Designing a minibinder against a phage ECF sigma factor

A phenylalanine sits in a loop near the start of the target chain, offering a large aromatic surface beside a helical patch of greasy and charged side chains. The target is an ECF sigma factor from Myoviridae sp. ctzS633, possibly just one domain of it, and the binder is a 94-residue helical miniprotein. All structures and binding effects here are computed, and none is measured in a laboratory.

Target sequence: MNIRTDFTAPEVEYFREQCNFTRQQRAIFDLRVSDHSIIEVCDLLHISEATVGREIQKIKHKIVRVL

Starting binder: DDEEEFEEYLEQLIKKLRRMIKRAKSEEEKKILREIIKVLEEIKSVSDDDIEAFKELLRRLQRLAAEAGGFPKIVLFIKFIIILLVAEIKAAAR

Computed backbone of the complex, before any changes:
């Protein structure tokens, strides 16, 4: 059971369509939906943990808006 | 830091759920929404280190998601709450 990856493809696409993610936020979102750790996101995107943390916070706020 | 954000999310989600109840068309939908609010209220009173209490609330949310299978928007809402709660459980377990 992996609750964090239980969003269906239509639900993930709904968030992509409605949340108005920046290019960076979209990349972070896609990696997190695919169950990559924060450290893996930092490595793959070549950005700091501080930056990833701030952008994830913005992503969560955008998701709440469209629930 | 995440803990402060978590409580802000709880308050925002409760407000949205109350609005959804007002607009709900069936008693089945209203009942599920009220149970979700009850879970969120109980999460607010759980001690930060009480991992077993958080896990029990997680199990209740999973049951509610199964009951809400006919209401896609409610299922999506519950899934988001579960993501937030799993993050809290992991932080508490560290």
């Amino acid at each position: 059971m992996n609750i964090r990856t239980d969003f269906t493809a239509p639900e993930v696409e709904y968030f992509r369509e409605q949340c108005n993610f920046t290019r960076q936020q979209r990349a972070i979102f896609d990696l997190r939906v695919s169950d990559h750790s924060i450290i893996e996101v930092c490595d793959l995107l070549h950005i700091s943990e501080a930056t990833v943390g701030r952008e994830i916070q913005k992503i969560k706020h955008k998701i709440v808006r469209v629930l | 830091d995440d803990e402060e954000e978590f409580e802000e999310y709880l308050e925002q989600l409760i407000k949205k759920l109350r609005r959804m109840i007002k607009r709900a068309k069936s008693e089945e939908e209203k009942k599920i929404l009220r149970e979700i609010i009850k879970v969120l209220e109980e999460i607010k009173s759980v001690s930060d280190d009480d991992i077993e209490a958080f896990k029990e609330l997680l199990r209740r949310l999973q049951r509610l998601a199964a009951e809400a299978g006919g209401f896609p928007k409610i299922v999506l809402f519950i899934k988001f709450i579960i993501i937030l709660l799993v993050a809290e459980i992991k932080a508490a377990a560290r």

Binder helix 1 initially meets the target's Lys60, His61 and Val64, while helix 4 covers a stretch including Phe7, Glu11, Ile63 and Leu67. Every mutation is in the binder. Each mutant is built on the running best and compared with it, beginning with the starting design.

Q: What happens when Phe80 to Tyr is combined with Ile82 to Lys, both in helix 4?

A: The mutant is predicted to bind worse and is set aside. Phe80 rests against the target's Ile63, Val64 and Leu67, whereas Ile82 has no lasting contact. A hydroxyl may suit that greasy patch poorly, but the mutant's placement is uncertain and either mutation could be responsible.

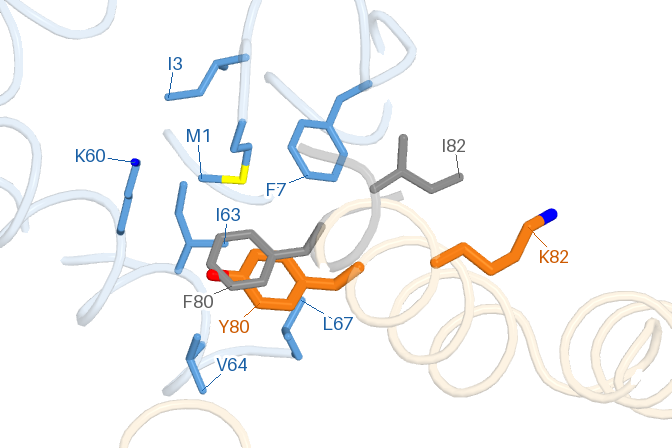
Phe80 to Tyr and Ile82 to Lys near target Phe7, Ile63, Val64 and Leu67, with old side chains gray, new ones orange and target residues blue. Dashes in these pictures mark polar contacts in a single prediction; the text follows the consensus of the predictions, so the two can differ.

Q: How does Phe80 to Glu fare alone?

A: It is strongly disfavored by the calculation, so Phe80 stays. No reliable bound arrangement emerges. Burying a carboxylate against the target's Ile63, Val64 and Leu67 would strip away its water without supplying a partner, a likely cause.

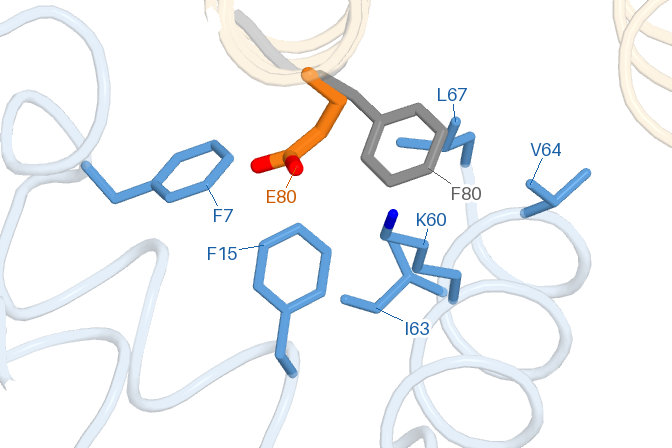
Phe80 to Glu, overlaid on the earlier design's pose, with target Phe7, Ile63, Val64 and Leu67.

Q: What about Gln62 to Val in helix 3 with Phe77 to Thr in helix 4?

A: The pair is computed to be unfavorable and is dropped. Phe77 lies against the target's Leu67, which a small polar threonine might cover less well, and Gln62 has no regular partner. Without a trustworthy pose, this remains conjecture.

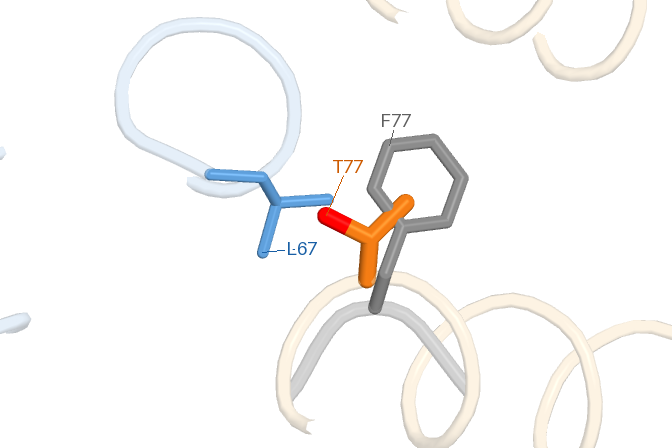
Phe77 to Thr beside target Leu67.

Q: What do Gln12 to Ile in helix 1 and Ile74 to Thr in helix 4 do?

A: Predicted binding is essentially unchanged, and neither is kept. Residue 12 only grazes the target's Val64 in either form, and residue 74 stays off the interface. Binder Lys73 gains a hydrogen bond to the backbone of target Leu67, without evident benefit.

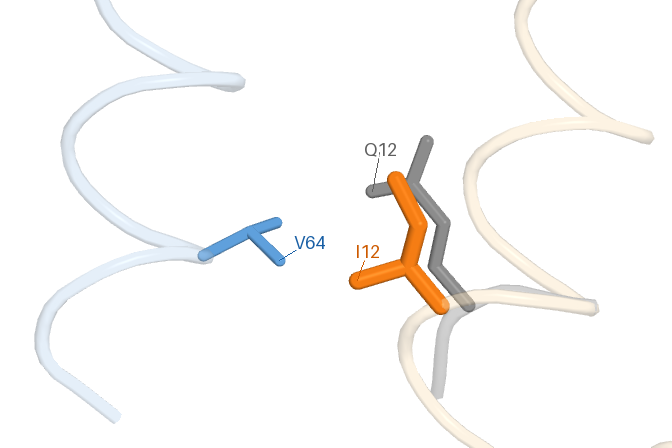
Gln12 to Ile beside target Val64.

Q: What follows from Lys79 to Arg with Leu84 to Val, both in helix 4?

A: The modelled interaction gets much weaker, and both are discarded. Lys79 normally forms a salt bridge with the target's Glu11, hydrogen-bonds to the Asp6 backbone and leans on Phe7. Leu84 contacts target Lys60. Arginine keeps the charge but changes the shape, and valine has less reach. The mutant cannot be placed reliably, and the two effects cannot be separated.

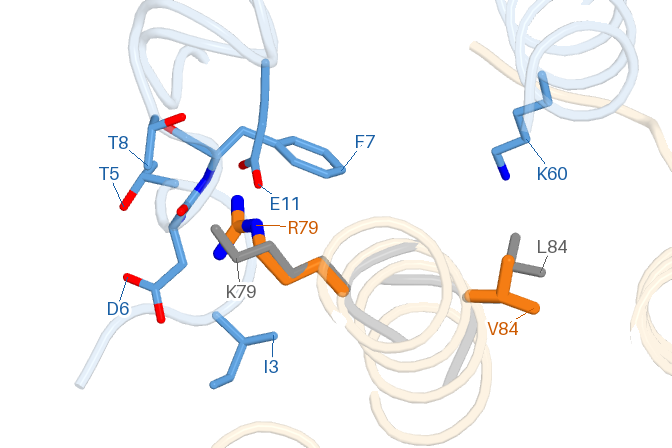
Lys79 to Arg and Leu84 to Val, overlaid on the earlier pose, with target Asp6, Phe7, Glu11 and Lys60.

Q: What does Gln62 to Val do by itself?

A: It is predicted to diminish binding and is not kept. Gln62 has no consistent target contact and the mutant's pose is uncertain, so contacts offer no explanation. The earlier paired loss therefore cannot be pinned on Phe77 to Thr.

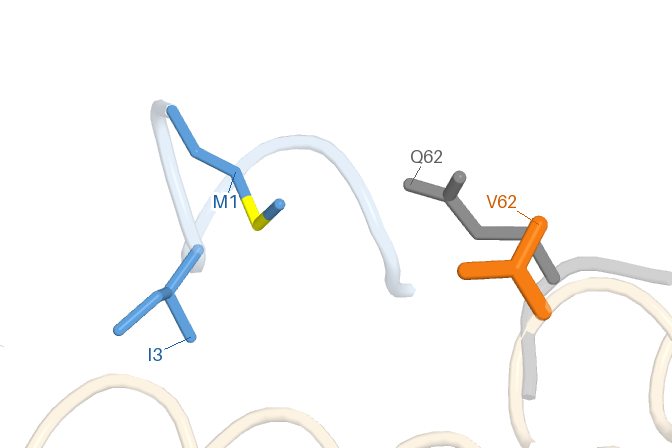
Gln62 to Val with target Met1 and Ile3.

Q: How does Ile83 to Met, in helix 4, compare?

A: This mutant is predicted to bind far better and becomes the running best. Isoleucine touches the target's Phe7, while methionine settles against Met1. Its longer, flexible side chain plausibly fits the target's N-terminal loop more comfortably.

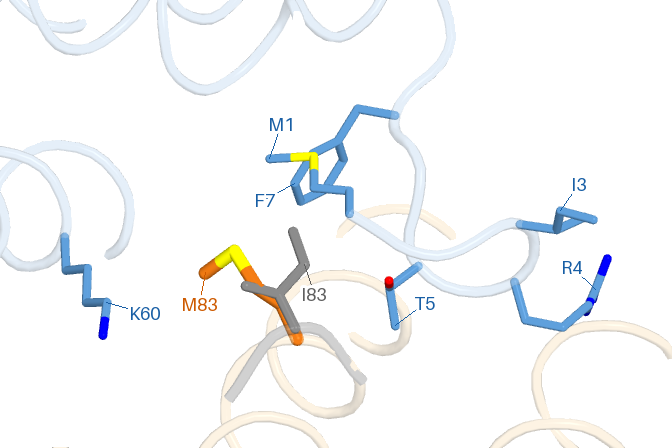
Ile83 to Met with target Met1, Ile3 and Phe7.

Q: What comes of Ile82 to Val with Leu84 to Val?

A: They are computed to be highly unfavorable and are left behind. Residue 82 remains out of contact, and Val84 loses leucine's hold on target Lys60. New helix 1 contacts with the target's His61, Val64 and Arg65 do not compensate. Both mutants containing Val84 fare badly, which suggests that length matters here, though neither isolates it.

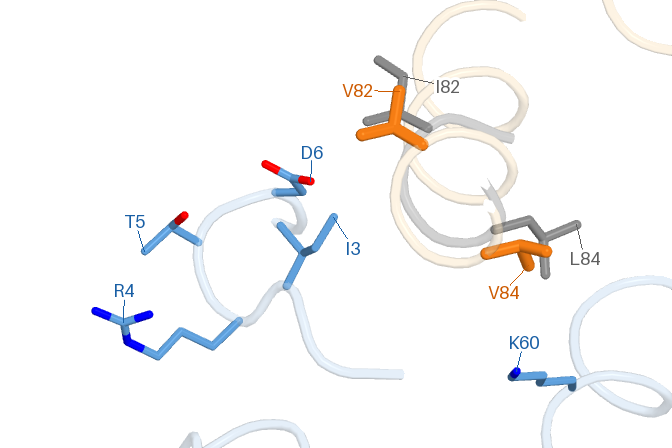
Leu84 to Val and Ile82 to Val with target Ile3, Asp6 and Lys60.

Q: What is the effect of Lys73 to Arg, in helix 4?

A: The modelled interaction holds about level, so lysine stays. Lysine hydrogen-bonds to the backbone of target Leu67, and arginine also reaches that of Val66. Bonds at an exposed chain end compete with water and may add little.

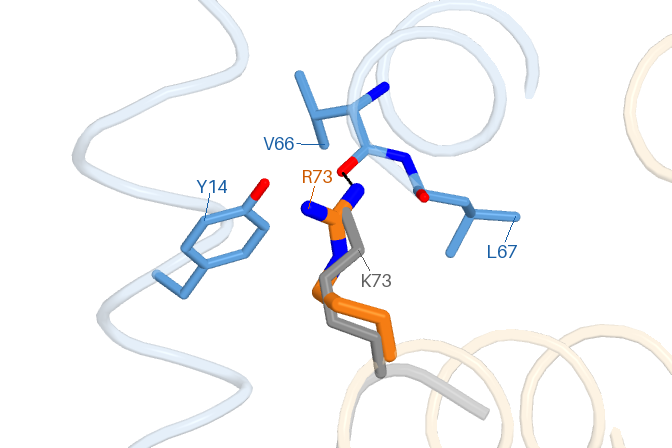
Lys73 to Arg with target Tyr14, Val66 and Leu67.

Q: What happens with Tyr9 to Leu and Gln12 to Ile in helix 1?

A: The pair is predicted to boost binding and joins Met83 in the running best. Leu9 retains contact with the target's Lys60 and His61, giving up tyrosine's contact with Val64 and hydrogen bonds to Gln57. Ile12 now sits against Val64, which glutamine only brushed, while binder Leu76 loses target Tyr14. The two nonpolar side chains may share this surface well, but their contributions are not separated.

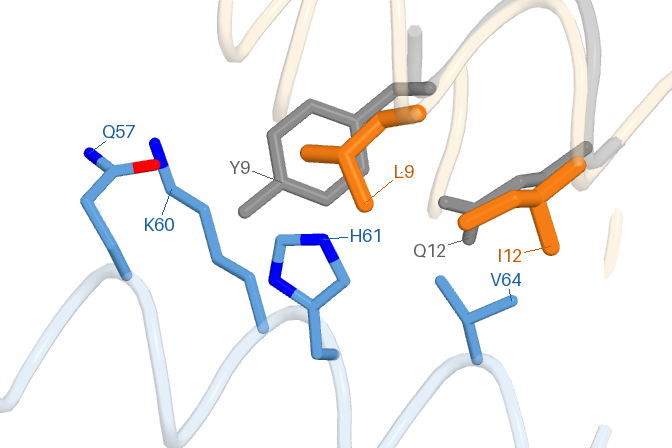
Tyr9 to Leu and Gln12 to Ile with target Gln57, Lys60, His61 and Val64.

Q: How do Leu9 to Lys and Met83 to Ala fare together?

A: The calculation strongly disfavors them, and Leu9 and Met83 remain. Lys9 hydrogen-bonds to the target's Gln57 but leaves His61 and puts positive charge beside Lys60. Ala83 still touches target Met1, as binder Phe80 now does, but offers much less surface. Either change could account for the loss.

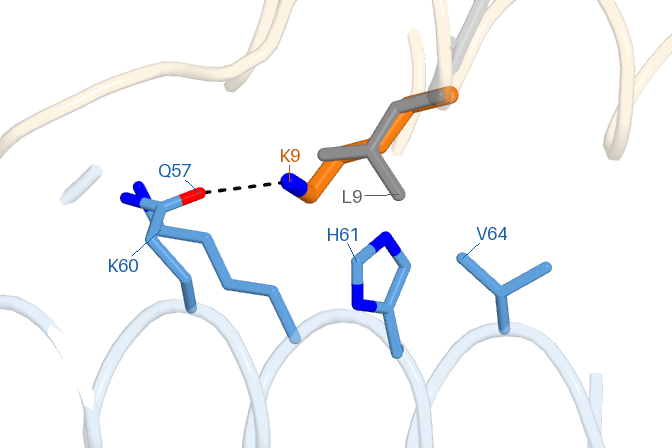
Leu9 to Lys with target Gln57, Lys60, His61 and Val64.

Q: What about Asp2 to Leu, at the start of helix 1?

A: The calculation is indifferent, and Asp2 stays. Neither side chain keeps contact with the target, so the added greasy surface apparently has nothing to cover.

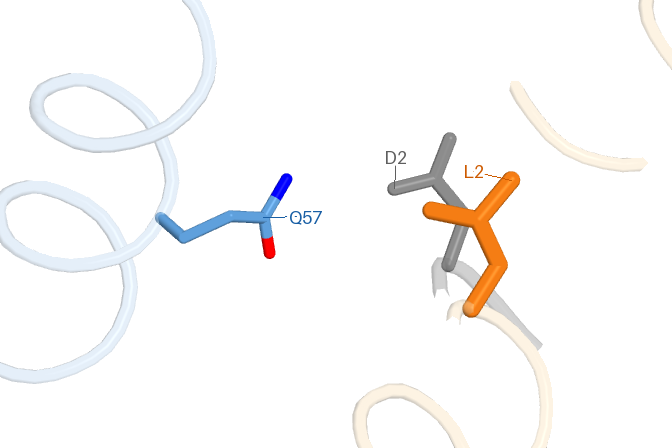
Asp2 to Leu with target Gln57.

Q: What does Phe80 to Leu do?

A: It is predicted to diminish binding sharply and is rejected. Phe80 by now touches the target's Phe7, Lys60, Ile63, Val64 and Leu67, and leucine loses Phe7 and Lys60. Meanwhile binder Leu9 gains target Val64, and Lys16 moves from Val64 to Arg65. Nonpolar character alone seems insufficient, and losing Phe7 may matter.

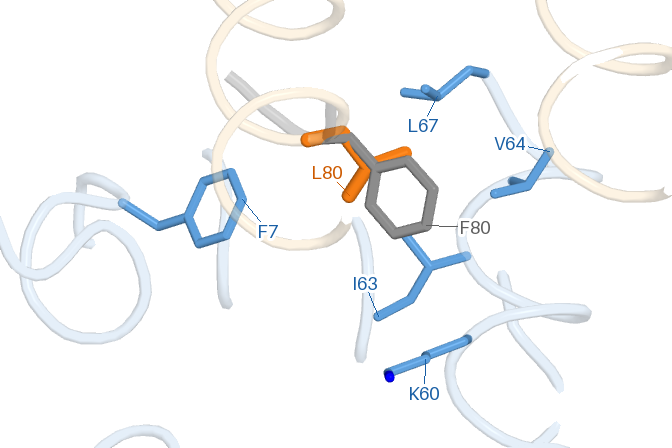
Phe80 to Leu with target Phe7, Lys60, Ile63, Val64 and Leu67.

Q: What results from Glu5 to Phe in helix 1 with Lys73 to Arg?

A: The mutant is predicted to bind worse and is dropped. Phe5 presses on the target's Gln57 and His61, which glutamate only skims, and residue 73 keeps its bond to the Leu67 backbone. Since Arg73 was neutral earlier, suspicion falls on placing an aromatic ring at this polar edge.

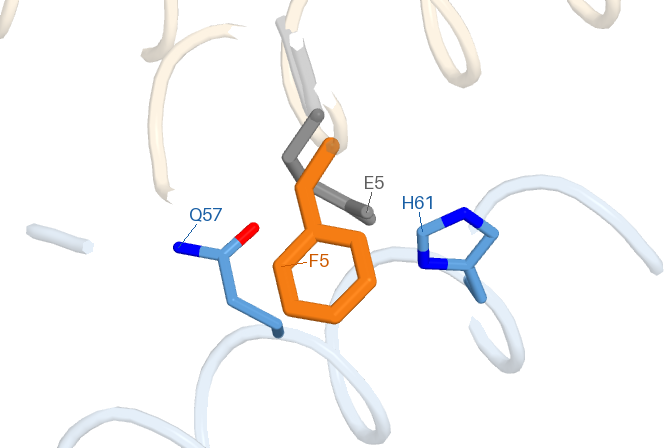
Glu5 to Phe with target Gln57 and His61.

Q: What happens with Ala65 to Lys in helix 3 and Phe80 to Val?

A: The modelled interaction gets stronger, and both enter the running best. Residue 65 has no stable contact before or after. Val80 releases the target's Lys60 and Val64 but keeps Ile63, Leu67 and, unlike leucine, Phe7. Binder Leu9 and Lys16 shift as in the Leu80 mutant, and Lys73 loses its backbone bond. Valine's compact shape may fit well, although an indirect effect of Lys65 cannot be excluded.

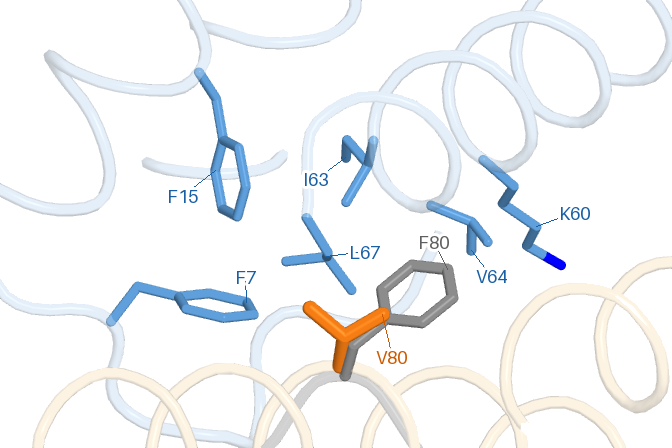
Phe80 to Val with target Phe7, Ile63, Val64 and Leu67.

Q: How does Lys90 to Glu, late in helix 4, compare?

A: Predicted binding hardly moves, so Lys90 stays. Both side chains only brush the target's Asn2, probably too lightly for the charge reversal to count.

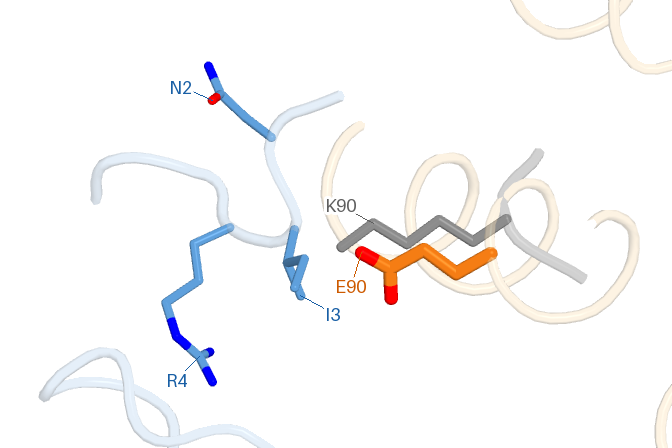
Lys90 to Glu with target Asn2, Ile3 and Arg4.

Q: What do Ile81 to Met and Ala87 to Asp, in helix 4, do?

A: They are computed to be roughly neutral and are not kept. Residue 81 stays clear of the target. Where alanine grazes the target's Asn2 and Lys60, Asp87 forms a salt bridge with Lys60 and a hydrogen bond to the Met1 backbone. The cost of shedding water may cancel these gains.

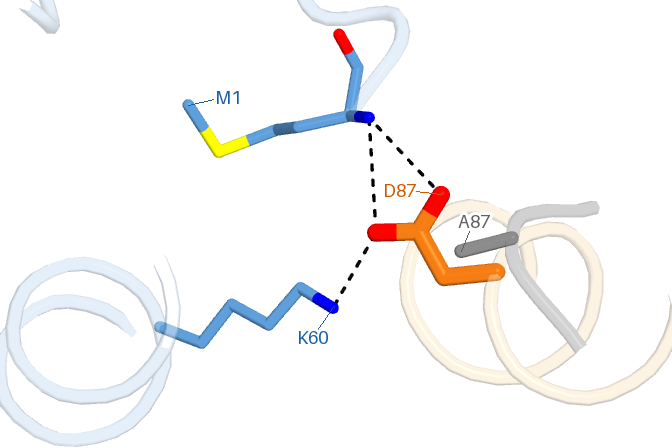
Ala87 to Asp with target Met1 and Lys60.

The overall best carries Tyr9 to Leu, Gln12 to Ile, Ala65 to Lys, Phe80 to Val and Ile83 to Met. It is predicted to bind far better than the starting design, with a confidently modelled interface.

Final binder: DDEEEFEELLEILIKKLRRMIKRAKSEEEKKILREIIKVLEEIKSVSDDDIEAFKELLRRLQRLKAEAGGFPKIVLFIKVIIMLLVAEIKAAAR

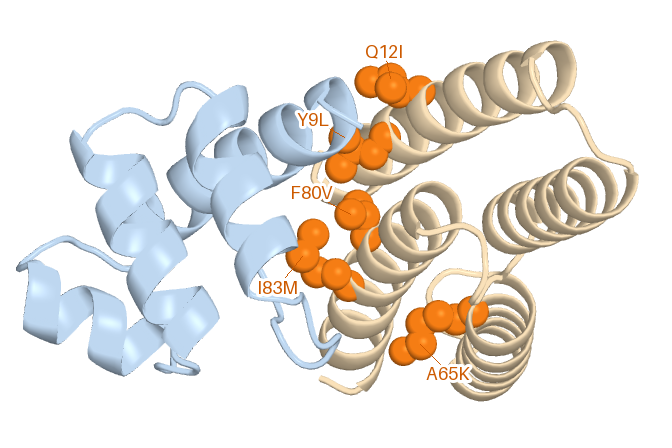
The final complex, with the target pale blue, the binder pale orange and side chains that differ from the start as orange spheres.

The predictions favor a closely fitted nonpolar face on helix 4. Binder Met83, against the target's Met1 and Phe7, gives the clearest single gain. Val80, favored alongside Lys65, meets target Phe7, Ile63 and Leu67. Binder Leu76 covers target Phe7, Glu11, Phe15 and Leu67, Phe77 also covers Leu67, and Leu84 reaches Lys60. On helix 1, the predictions favor nonpolar Leu9 and Ile12, which join Leu13 around target Val64. Binder lysines supply polar links, Lys79 to target Glu11 and the Asp6 backbone, and Lys16 to the Arg65 backbone.

They argue against glutamate or leucine at binder position 80 and valine at 62. Less certainly, since these appear only in pairs, they discourage Val84, Ala83, Lys9 and Phe5. Extra hydrogen bonds and salt bridges at the rim bring no clear predicted gain, so the fit of the nonpolar side chains deserves attention first.